# A nanobody against the strands of a DUF2063 protein

A leucine sits between an arginine and a tryptophan on one strand of the target, a DUF2063 domain-containing protein from a Gammaproteobacteria bacterium. The binder is a 118-residue nanobody modelled against this site. All structures and binding outcomes here are computed predictions, not measurements.

Target sequence: MSCWPRHGVRIAPPRRCCVPALPETQERFLAAVLGRDPGAAAPWPRRRLSVYRVNARENFAGALEAAFPLLHGLMGHDEFRSMSWAYQRACPSRSGNLFHCGERLPEFLTRHLAGTGDAPLAVVAEFEWLIQQVLVAADGSAVRLWQSSLPLFALWEQYQRSGLVARLAAPAAGQVESLLIRRAADGVELQRLTSAAGSES

Starting nanobody: QVQLVESGGGLVQAGGSLRLSCAASGSTSTPILMGWYRQAPGKQRDFLAVIIDGGITYYADSVKGRFTISRDNAKNTAYLQMNSLKVEDTAVYYCAAQENQGSPYDYWGQGTQVTVSS

Predicted starting complex, target first:
Amino acid sequence: MSCWPRHGVRIAPPRRCCVPALPETQERFLAAVLGRDPGAAAPWPRRRLSVYRVNARENFAGALEAAFPLLHGLMGHDEFRSMSWAYQRACPSRSGNLFHCGERLPEFLTRHLAGTGDAPLAVVAEFEWLIQQVLVAADGSAVRLWQSSLPLFALWEQYQRSGLVARLAAPAAGQVESLLIRRAADGVELQRLTSAAGSES
Amino acid sequence: QVQLVESGGGLVQAGGSLRLSCAASGSTSTPILMGWYRQAPGKQRDFLAVIIDGGITYYADSVKGRFTISRDNAKNTAYLQMNSLKVEDTAVYYCAAQENQGSPYDYWGQGTQVTVSS
């Protein structure tokens, strides 16, 4: 596996972006901006720290929007951003590499949406994170299988064609959609698999 | 943890056939996808074929009609039947498996050399 920082893309979580050579004062400032240590805000002016905290939250939410465009469209902008900040507090980035910020989002949504009518959103997040893993795979050749009862191929295809996110249709009873996902020259390619024509049944 | 071991590689004349095997061990469940890839010296690893647990297959255009992927779920083994081999098929052949859909492509084998002589 090549080192991620050279390409900005990673399969495994990176080492922390800064080896512990950061001066203590600078590390305290970073902790305060990220909200990890409220006491680290002294001796800095609180107004300036508030601006930095807003910028950090905006960058995190922006990175999630870029990684999860279907989820973002399904939830709507305001709800997605509220979710992103709750997720950031529950699963803070350890490396500062915003590309990896979404790796625990499917698990977070599964836990928070289980048993609700919004549980399908966690499945969409899992699907989109798998697509991200394929996009960034170092070997580039790996093919992945996705299976679910949700009609995600149609949703994805319309988004690719139009840039718009359609409504997620209800799952068809007893049907499983099987998709192959693989790296292409300028993104990913999805191939819907069908059993042998289903003739006779 | 799935471990993958390829076998069946070797030297073969152009026009000949080989059958590769990939035995998966260390899993309590059948991998949802098994696949074959190859890498010639100095080139990127190429996708060849995949087969899912239900038996549906998908092939790269370059090997359609010459290569056939199959699996025996009782043995947790995937096979690649390679017919009408060409010198251009010379490569290290790799097996890979996806254990479940929530994980990255979990495991690659060590590879087995196939050499096709003219």
């Amino acid at each position: 596996m090549s080192c991620w920082p050279r390409h900005g893309v990673r399969i495994a979580p990176p080492r922390r972006c800064c080896v512990p050579a950061l001066p203590e004062t600078q590390e305290r400032f970073l902790a305060a901006v990220l909200g990890r240590d409220p006491g680290a805000a002294a001796p800095w002016p609180r107004r300036r720290l508030s601006v930095y905290r807003v910028n950090a939250r905006e960058n995190f939410a922006g990175a999630l929007e870029a990684a999860f465009p279907l989820l973002h469209g399904l939830m709507g902008h305001d709800e997605f951003r509220s979710m992103s900040w709750a997720y950031q507090r529950a699963c803070p980035s350890r490396s500062g590499n915003l590309f990896h910020c979404g790796e625990r989002l499917p698990e977070f949504l599964t836990r928070h949406l289980a048993g609700t009518g919004d549980a399908p959103l966690a499945v969409v997040a899992e699907f989109e994170w798998l697509i991200q893993q394929v996009l960034v795979a170092a070997d580039g050749s790996a093919v992945r299988l996705w299976q679910s009862s949700l009609p995600l191929f149609a949703l994805w295809e319309q988004y690719q064609r139009s840039g718009l996110v359609a409504r997620l249709a209800a799952p068809a009873a007893g049907q499983v959609e099987s998709l192959l996902i693989r790296r292409a020259a300028d993104g990913v390619e999805l191939q819907r698999l069908t059993s042998a024509a289903g003739s006779e049944s | 943890q799935v471990q993958l071991v390829e076998s069946g590689g070797g030297l073969v004349q152009a026009g000949g056939s080989l059958r590769l095997s990939c035995a998966a061990s260390g899993s309590t469940s059948t991998p949802i996808l098994m696949g074959w890839y190859r890498q010639a010296p100095g080139k990127q690893r190429d996708f060849l074929a995949v087969i899912i647990d239900g038996g549906i297959t998908y092939y790269a255009d370059s090997v359609k009609g010459r290569f056939t992927i199959s699996r025996d779920n009782a043995k947790n083994t995937a096979y690649l039947q390679m017919n009408s081999l060409k010198v251009e098929d010379t490569a290290v052949y790799y097996c890979a498996a996806q254990e479940n859909q929530g994980s990255p492509y979990d495991y690659w084998g060590q590879g087995t050399q196939v050499t096709v002589s003219s």

Numbering runs sequentially along each chain, without an antibody scheme. Every residue mentioned from 126 upward belongs to the target, and all others to the binder. Each mutant is built on the running best and compared with it.

## CDR2 and the patch around target L180

Suppose I56F and Y58K enter CDR2, where I56 touches target L193 and Y58 lies against L180 and Q191. What happens to binding? Predicted binding decreases sharply. F56 extends to S199 and E200, and K58 hydrogen-bonds to Q191, but binder V50 leaves L180. The lysine also sits near target R182, so charge repulsion may contribute.

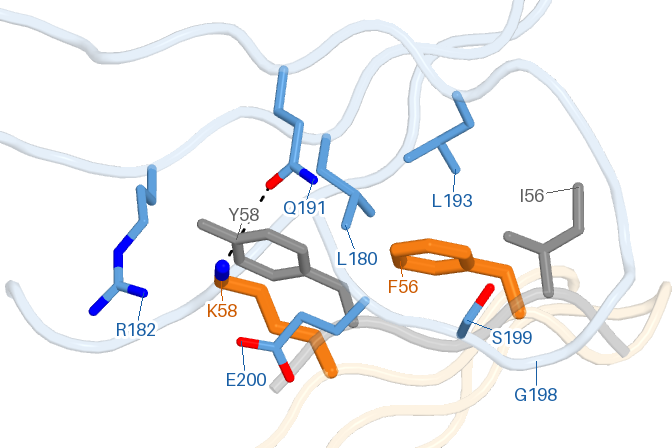
Y58K and I56F near target L180, R182, Q191 and L193, with old side chains gray, new ones orange and target residues blue. Each close-up shows one of several predicted models, with close polar atoms joined by dashes; the discussion ignores those that don't recur across predictions.

## The loops along target R144 to Q147

CDR1 residues I32 and L33 and CDR2 residue I52 all touch target L145, with L33 also meeting R144. Should I32L, L33R and I52V be kept or cut? Cut; predicted binding worsens greatly. No reliable complex emerges, though an arginine seems ill suited to a nonpolar cluster beside R144.

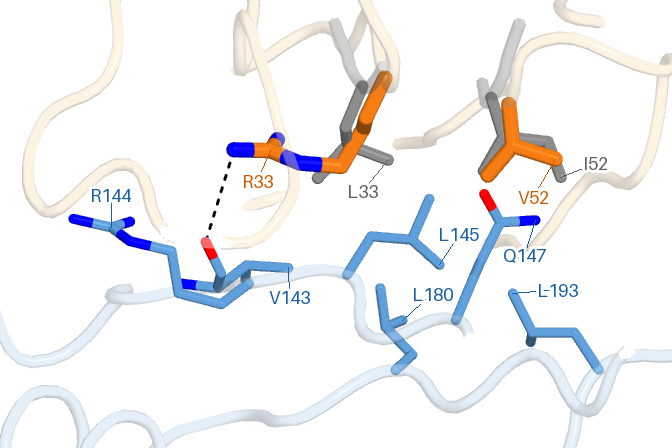
L33R and I52V near target R144, L145 and L193.

I52 rests on target L145, while Q98 in CDR3 contacts R144 and L145 and hydrogen-bonds to the L145 backbone. Does I52F with Q98E sacrifice binding strength? Yes, much of the predicted strength is lost. The binder's placement becomes uncertain. Phenylalanine may crowd the site, and glutamate lacks the amide that can donate a hydrogen bond.

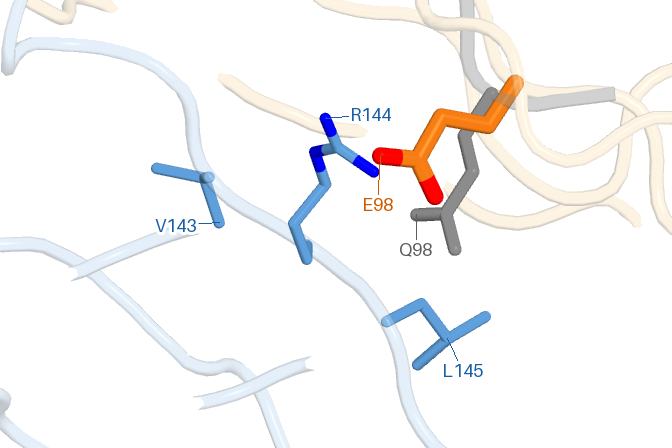
Q98E near target V143, R144 and L145, with the mutant laid onto the earlier design's pose.

In CDR3, Q101 touches target W146 and Q147 and bonds to the Q147 backbone, while G102 grazes E126. Is binding better or worse with Q101M and G102S? Most likely neither, the model says, so the starting design stays. M101 keeps the packing without the hydrogen bond, and S102 still only grazes E126. That bond appears dispensable here.

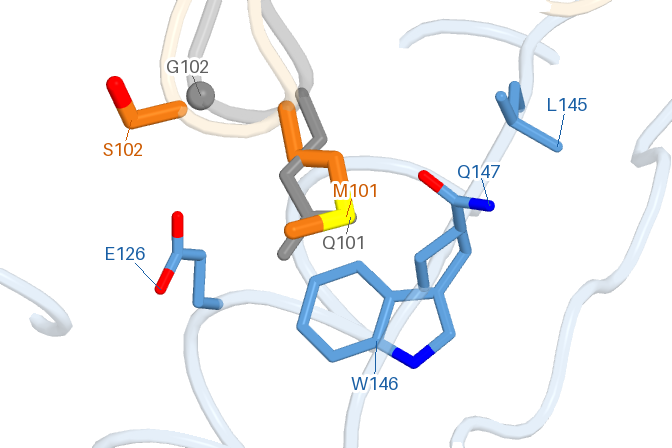
Q101M and G102S near target E126, W146 and Q147.

How do I32V and L33N look, given that both original residues cover target L145 and L33 also reaches R144? Poor; predicted binding deteriorates badly. V32 has no lasting contact, N33 touches only L145, and binder Q98 and V50 lose their packing. A shorter side chain and a more polar one probably cover the leucine less well.

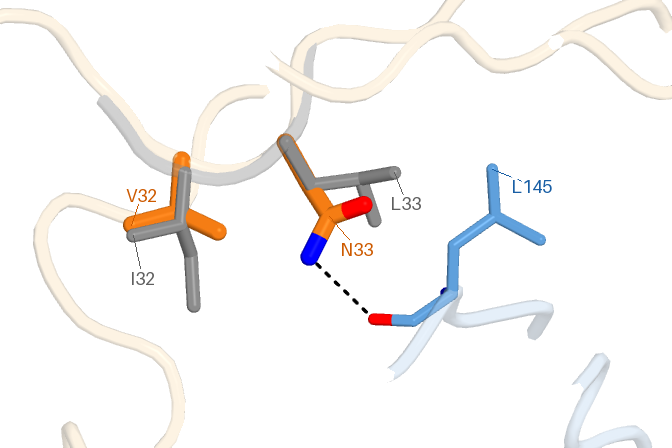
L33N and I32V near target L145, with the old binder laid onto the new pose.

What is the verdict on I32Y, I56Q and Y58Q, which replace contacts with target L145, L193 and the L180/Q191 pair, respectively? Unfavourable, with far weaker predicted binding. The model finds no convincing arrangement. Glutamines may offer the target's leucines too little nonpolar surface, although Y32 could also be responsible.

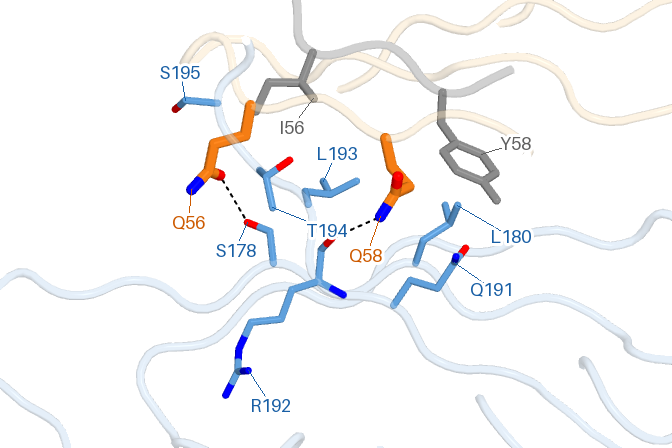
Y58Q and I56Q near target L180, Q191 and L193.

L33 meets target R144 and L145, Q101 meets W146 and Q147, and Y105 in CDR3 brushes R144. What happens with L33V, Q101H and Y105D? Predicted binding falls steeply, and no trustworthy contacts remain to explain it. Shortening L33 is one suspect among the three mutations.

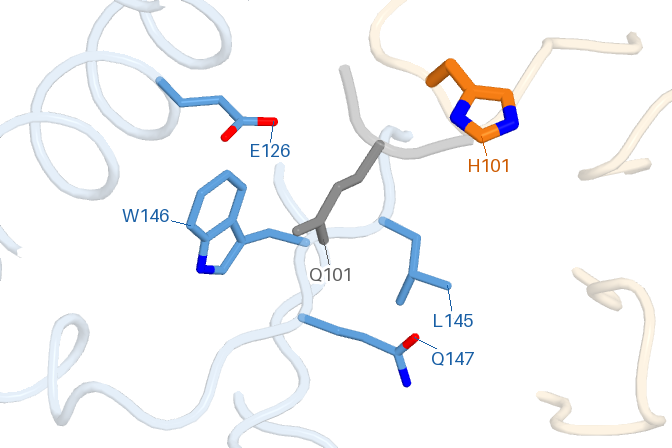
Q101H near target L145, W146 and Q147.

V50 in CDR2 touches target L180, and the backbone of S103 in CDR3 bonds to R144. Are V50S and S103I worth keeping? No; predicted binding is much worse, with no dependable pose. Serine may weaken the nonpolar contact, or isoleucine may reshape CDR3.

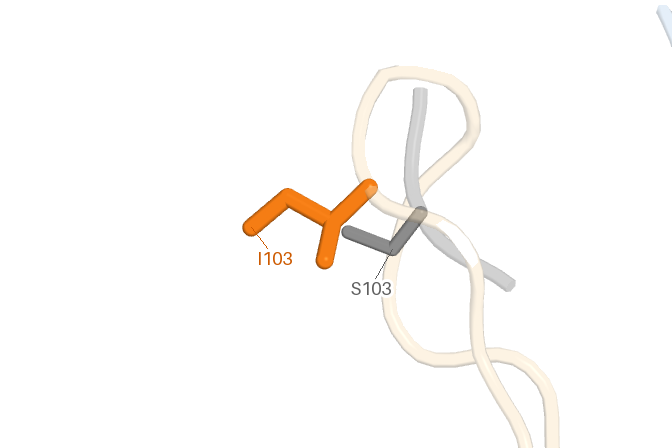
S103I, with no target residue close enough to be drawn.

## Binder position 58 and the surrounding loops

Y58 lies on target L180 and Q191, and Q101 holds W146 and Q147. Do Y58R and Q101N cost binding strength? No, predicted strength improves, and this mutant becomes the running best. R58 keeps L180 and reaches L193, E200 and S201, while binder I52 gains L193 and K64 engages E200 and S201. N101 preserves the packing and the Q147 backbone bond with a shorter amide. Either mutation could supply the gain.

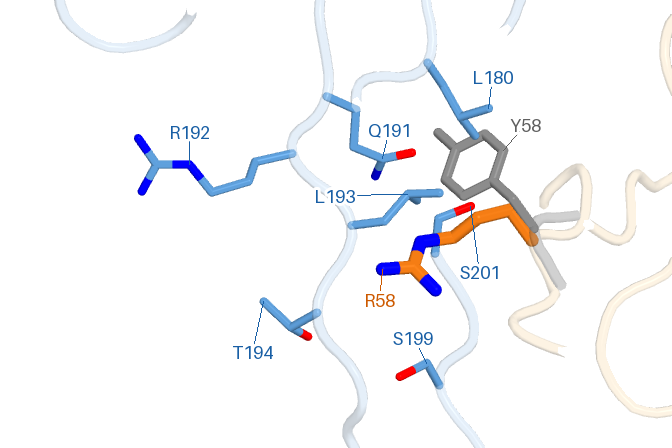
Y58R near target L180, Q191, L193 and S201.

D53 in CDR2 has no steady partner, R58 stretches from target L180 to S201, and Y105 skims R144. Does binding get better or worse with D53N, R58Y and Y105G? Better, by prediction, and all three carry forward. N53 gains a hydrogen bond to Q147, and the restored Y58 packs on L180 and bonds to Q191. G105 still barely meets R144. The new bonds may outweigh the lost contacts with E200 and S201.

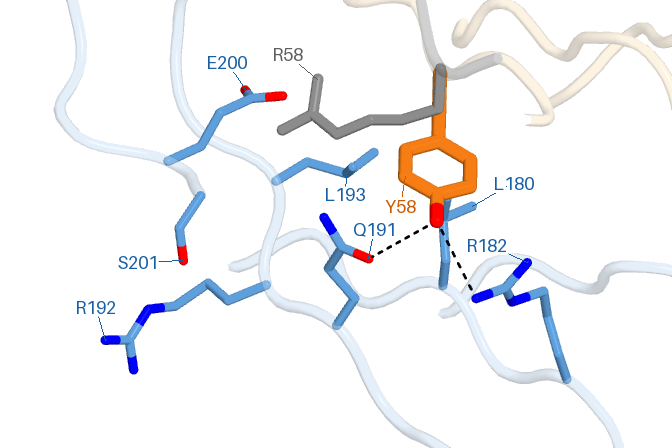
R58Y near target L180, R182, Q191 and E200.

Y58 now packs on target L180 and bonds to Q191, while N101 touches W146 and bonds to the Q147 backbone. How do Y58D and N101P look? Poor, with a large predicted loss. D58 forms a salt bridge with R182 but abandons L180 and Q191, and P101 touches only Q147. Binder R45 also loses a salt bridge with D139. The new charge pair apparently cannot repay these losses.

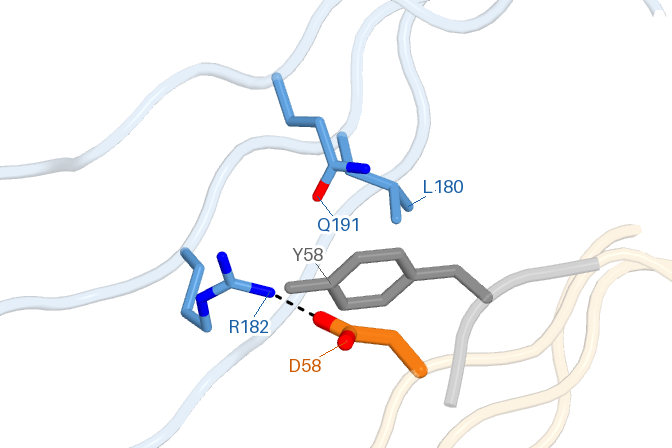
Y58D near target L180, R182 and Q191.

I52 spans target L145 and L193, and Y58 both packs and bonds at the L180/Q191 patch. What is the verdict on I52L with Y58F? Unfavourable; predicted binding is far weaker. Both replacements keep their packing partners, but F58 has no hydroxyl to bond with Q191. Binder L33 also leaves R144, and N53 releases Q147, suggesting that even small changes in chemistry disturb the fit.

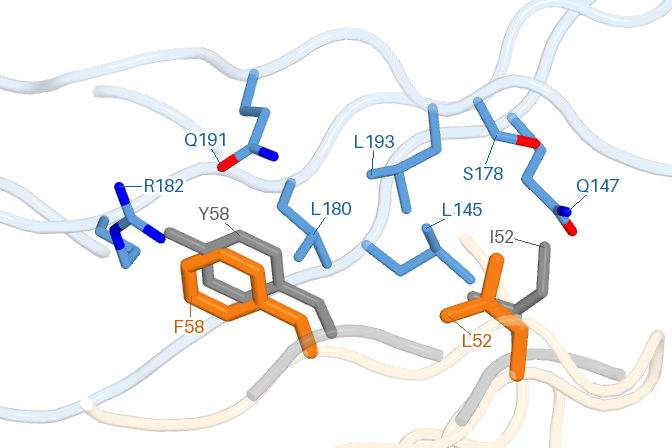
Y58F and I52L near target L145, L180, Q191 and L193.

## The CDR2 turn and the rim of the interface

G54 in CDR2 makes no steady contact, and the G102 backbone now bonds to target E126. What happens to binding with G54T and G102T? Predicted binding increases, making this mutant the running best. T102 packs against E126 in place of the backbone bond, while T54 stays clear of the target. Added packing or stiffer loops could explain the gain, but neither mutation is tested alone.

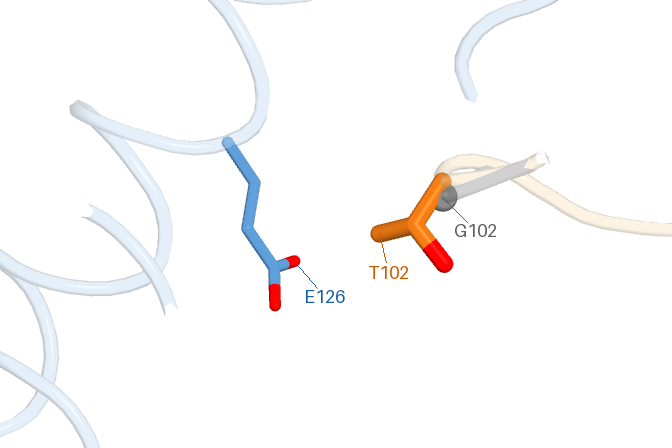
G102T beside target E126.

I32 covers target L145, and Y58 packs on L180 and Q191, its hydrogen bond now going to R182. Keep or cut I32E with Y58F? Cut; predicted binding drops heavily. E32 only skims L145 and Q147. F58 adds L193 but cannot bond to R182, and binder N53 again releases Q147. A charge beside L145 and the missing hydroxyl are both plausible causes.

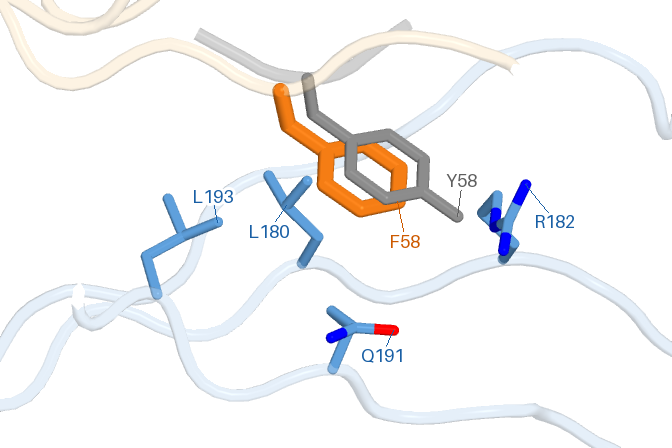
Y58F near target L180, R182, Q191 and L193.

G55 in CDR2 has no stable partner, while Y58 holds target L180, Q191 and R182. Do G55S and Y58R sacrifice strength? Yes, a great deal in the prediction. S55 gains nothing, and R58 touches L180 and L193 without reaching E200 or S201. Binder I52 and I56 lose L193, and N53 loses Q147. Since R58 belonged to an earlier improvement, its effect may depend on context, or the turn may need glycine at 55.

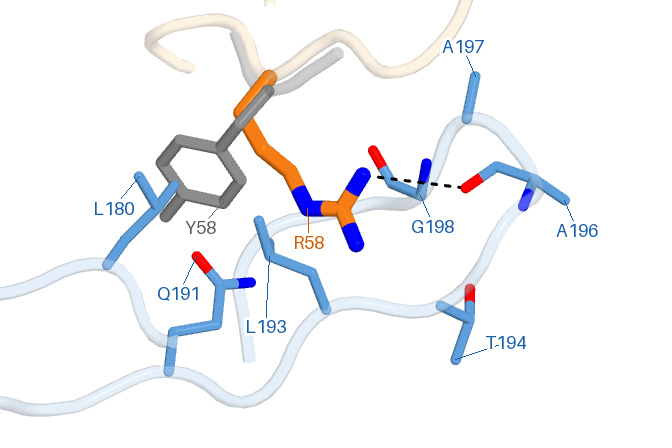
Y58R near target L180, Q191 and L193.

G55 stays off the target, whereas D106 in CDR3 forms a salt bridge with R144. Is binding better or worse with G55L and D106I? Far worse, the model suggests, and no credible pose results. Isoleucine cannot pair with the arginine's charge, and leucine may strain the turn.

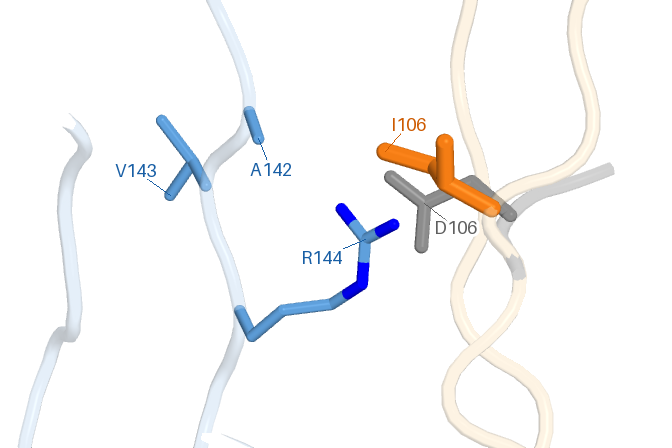
D106I near target A142, V143 and R144.

## The whole interface

The best design overall carries D53N, G54T, Q101N, G102T and Y105G. It is predicted to bind far better than the start, and its interface is modelled with confidence.

Final nanobody: QVQLVESGGGLVQAGGSLRLSCAASGSTSTPILMGWYRQAPGKQRDFLAVIINTGITYYADSVKGRFTISRDNAKNTAYLQMNSLKVEDTAVYYCAAQENNTSPGDYWGQGTQVTVSS

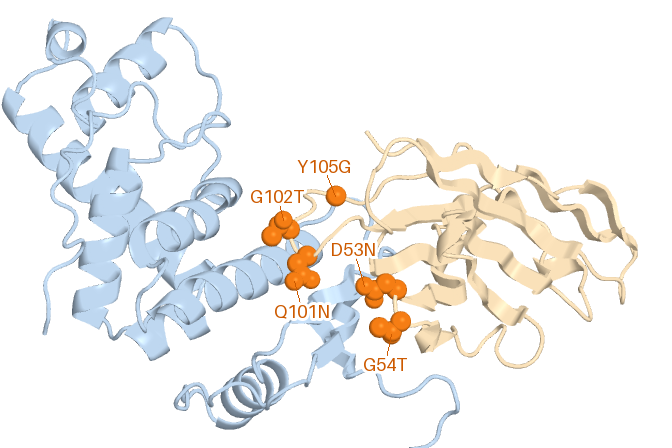
The whole final complex, with the target pale blue, the binder pale orange and side chains that differ from the start as orange spheres.

Because mutations always come in groups, preferences at single positions remain inferences. The predictions favor aliphatic side chains against the target's leucines: binder I32, L33 and I52 around L145, V50 on L180, and I52 and I56 on L193. At 58 they favor tyrosine, whose ring covers L180 while its hydroxyl can reach Q191 or R182. Arginine there gives mixed results.

Along the target strand, the favored design places the amides of N53, Q98 and N101 against Q147 and the L145 backbone, although methionine is tolerated at 101 in the starting design. It pairs binder D106 with R144 and R45 with D139, and sets T102 against E126. Framework Y37 and F47, never varied, hold the stretch at A142 and V143.

The predictions argue against shrinking, enlarging or charging the cluster around L145, trading the ring at 58 for a salt bridge, or removing its hydroxyl alone from that side chain. They also favor leaving G55 and D106 in place.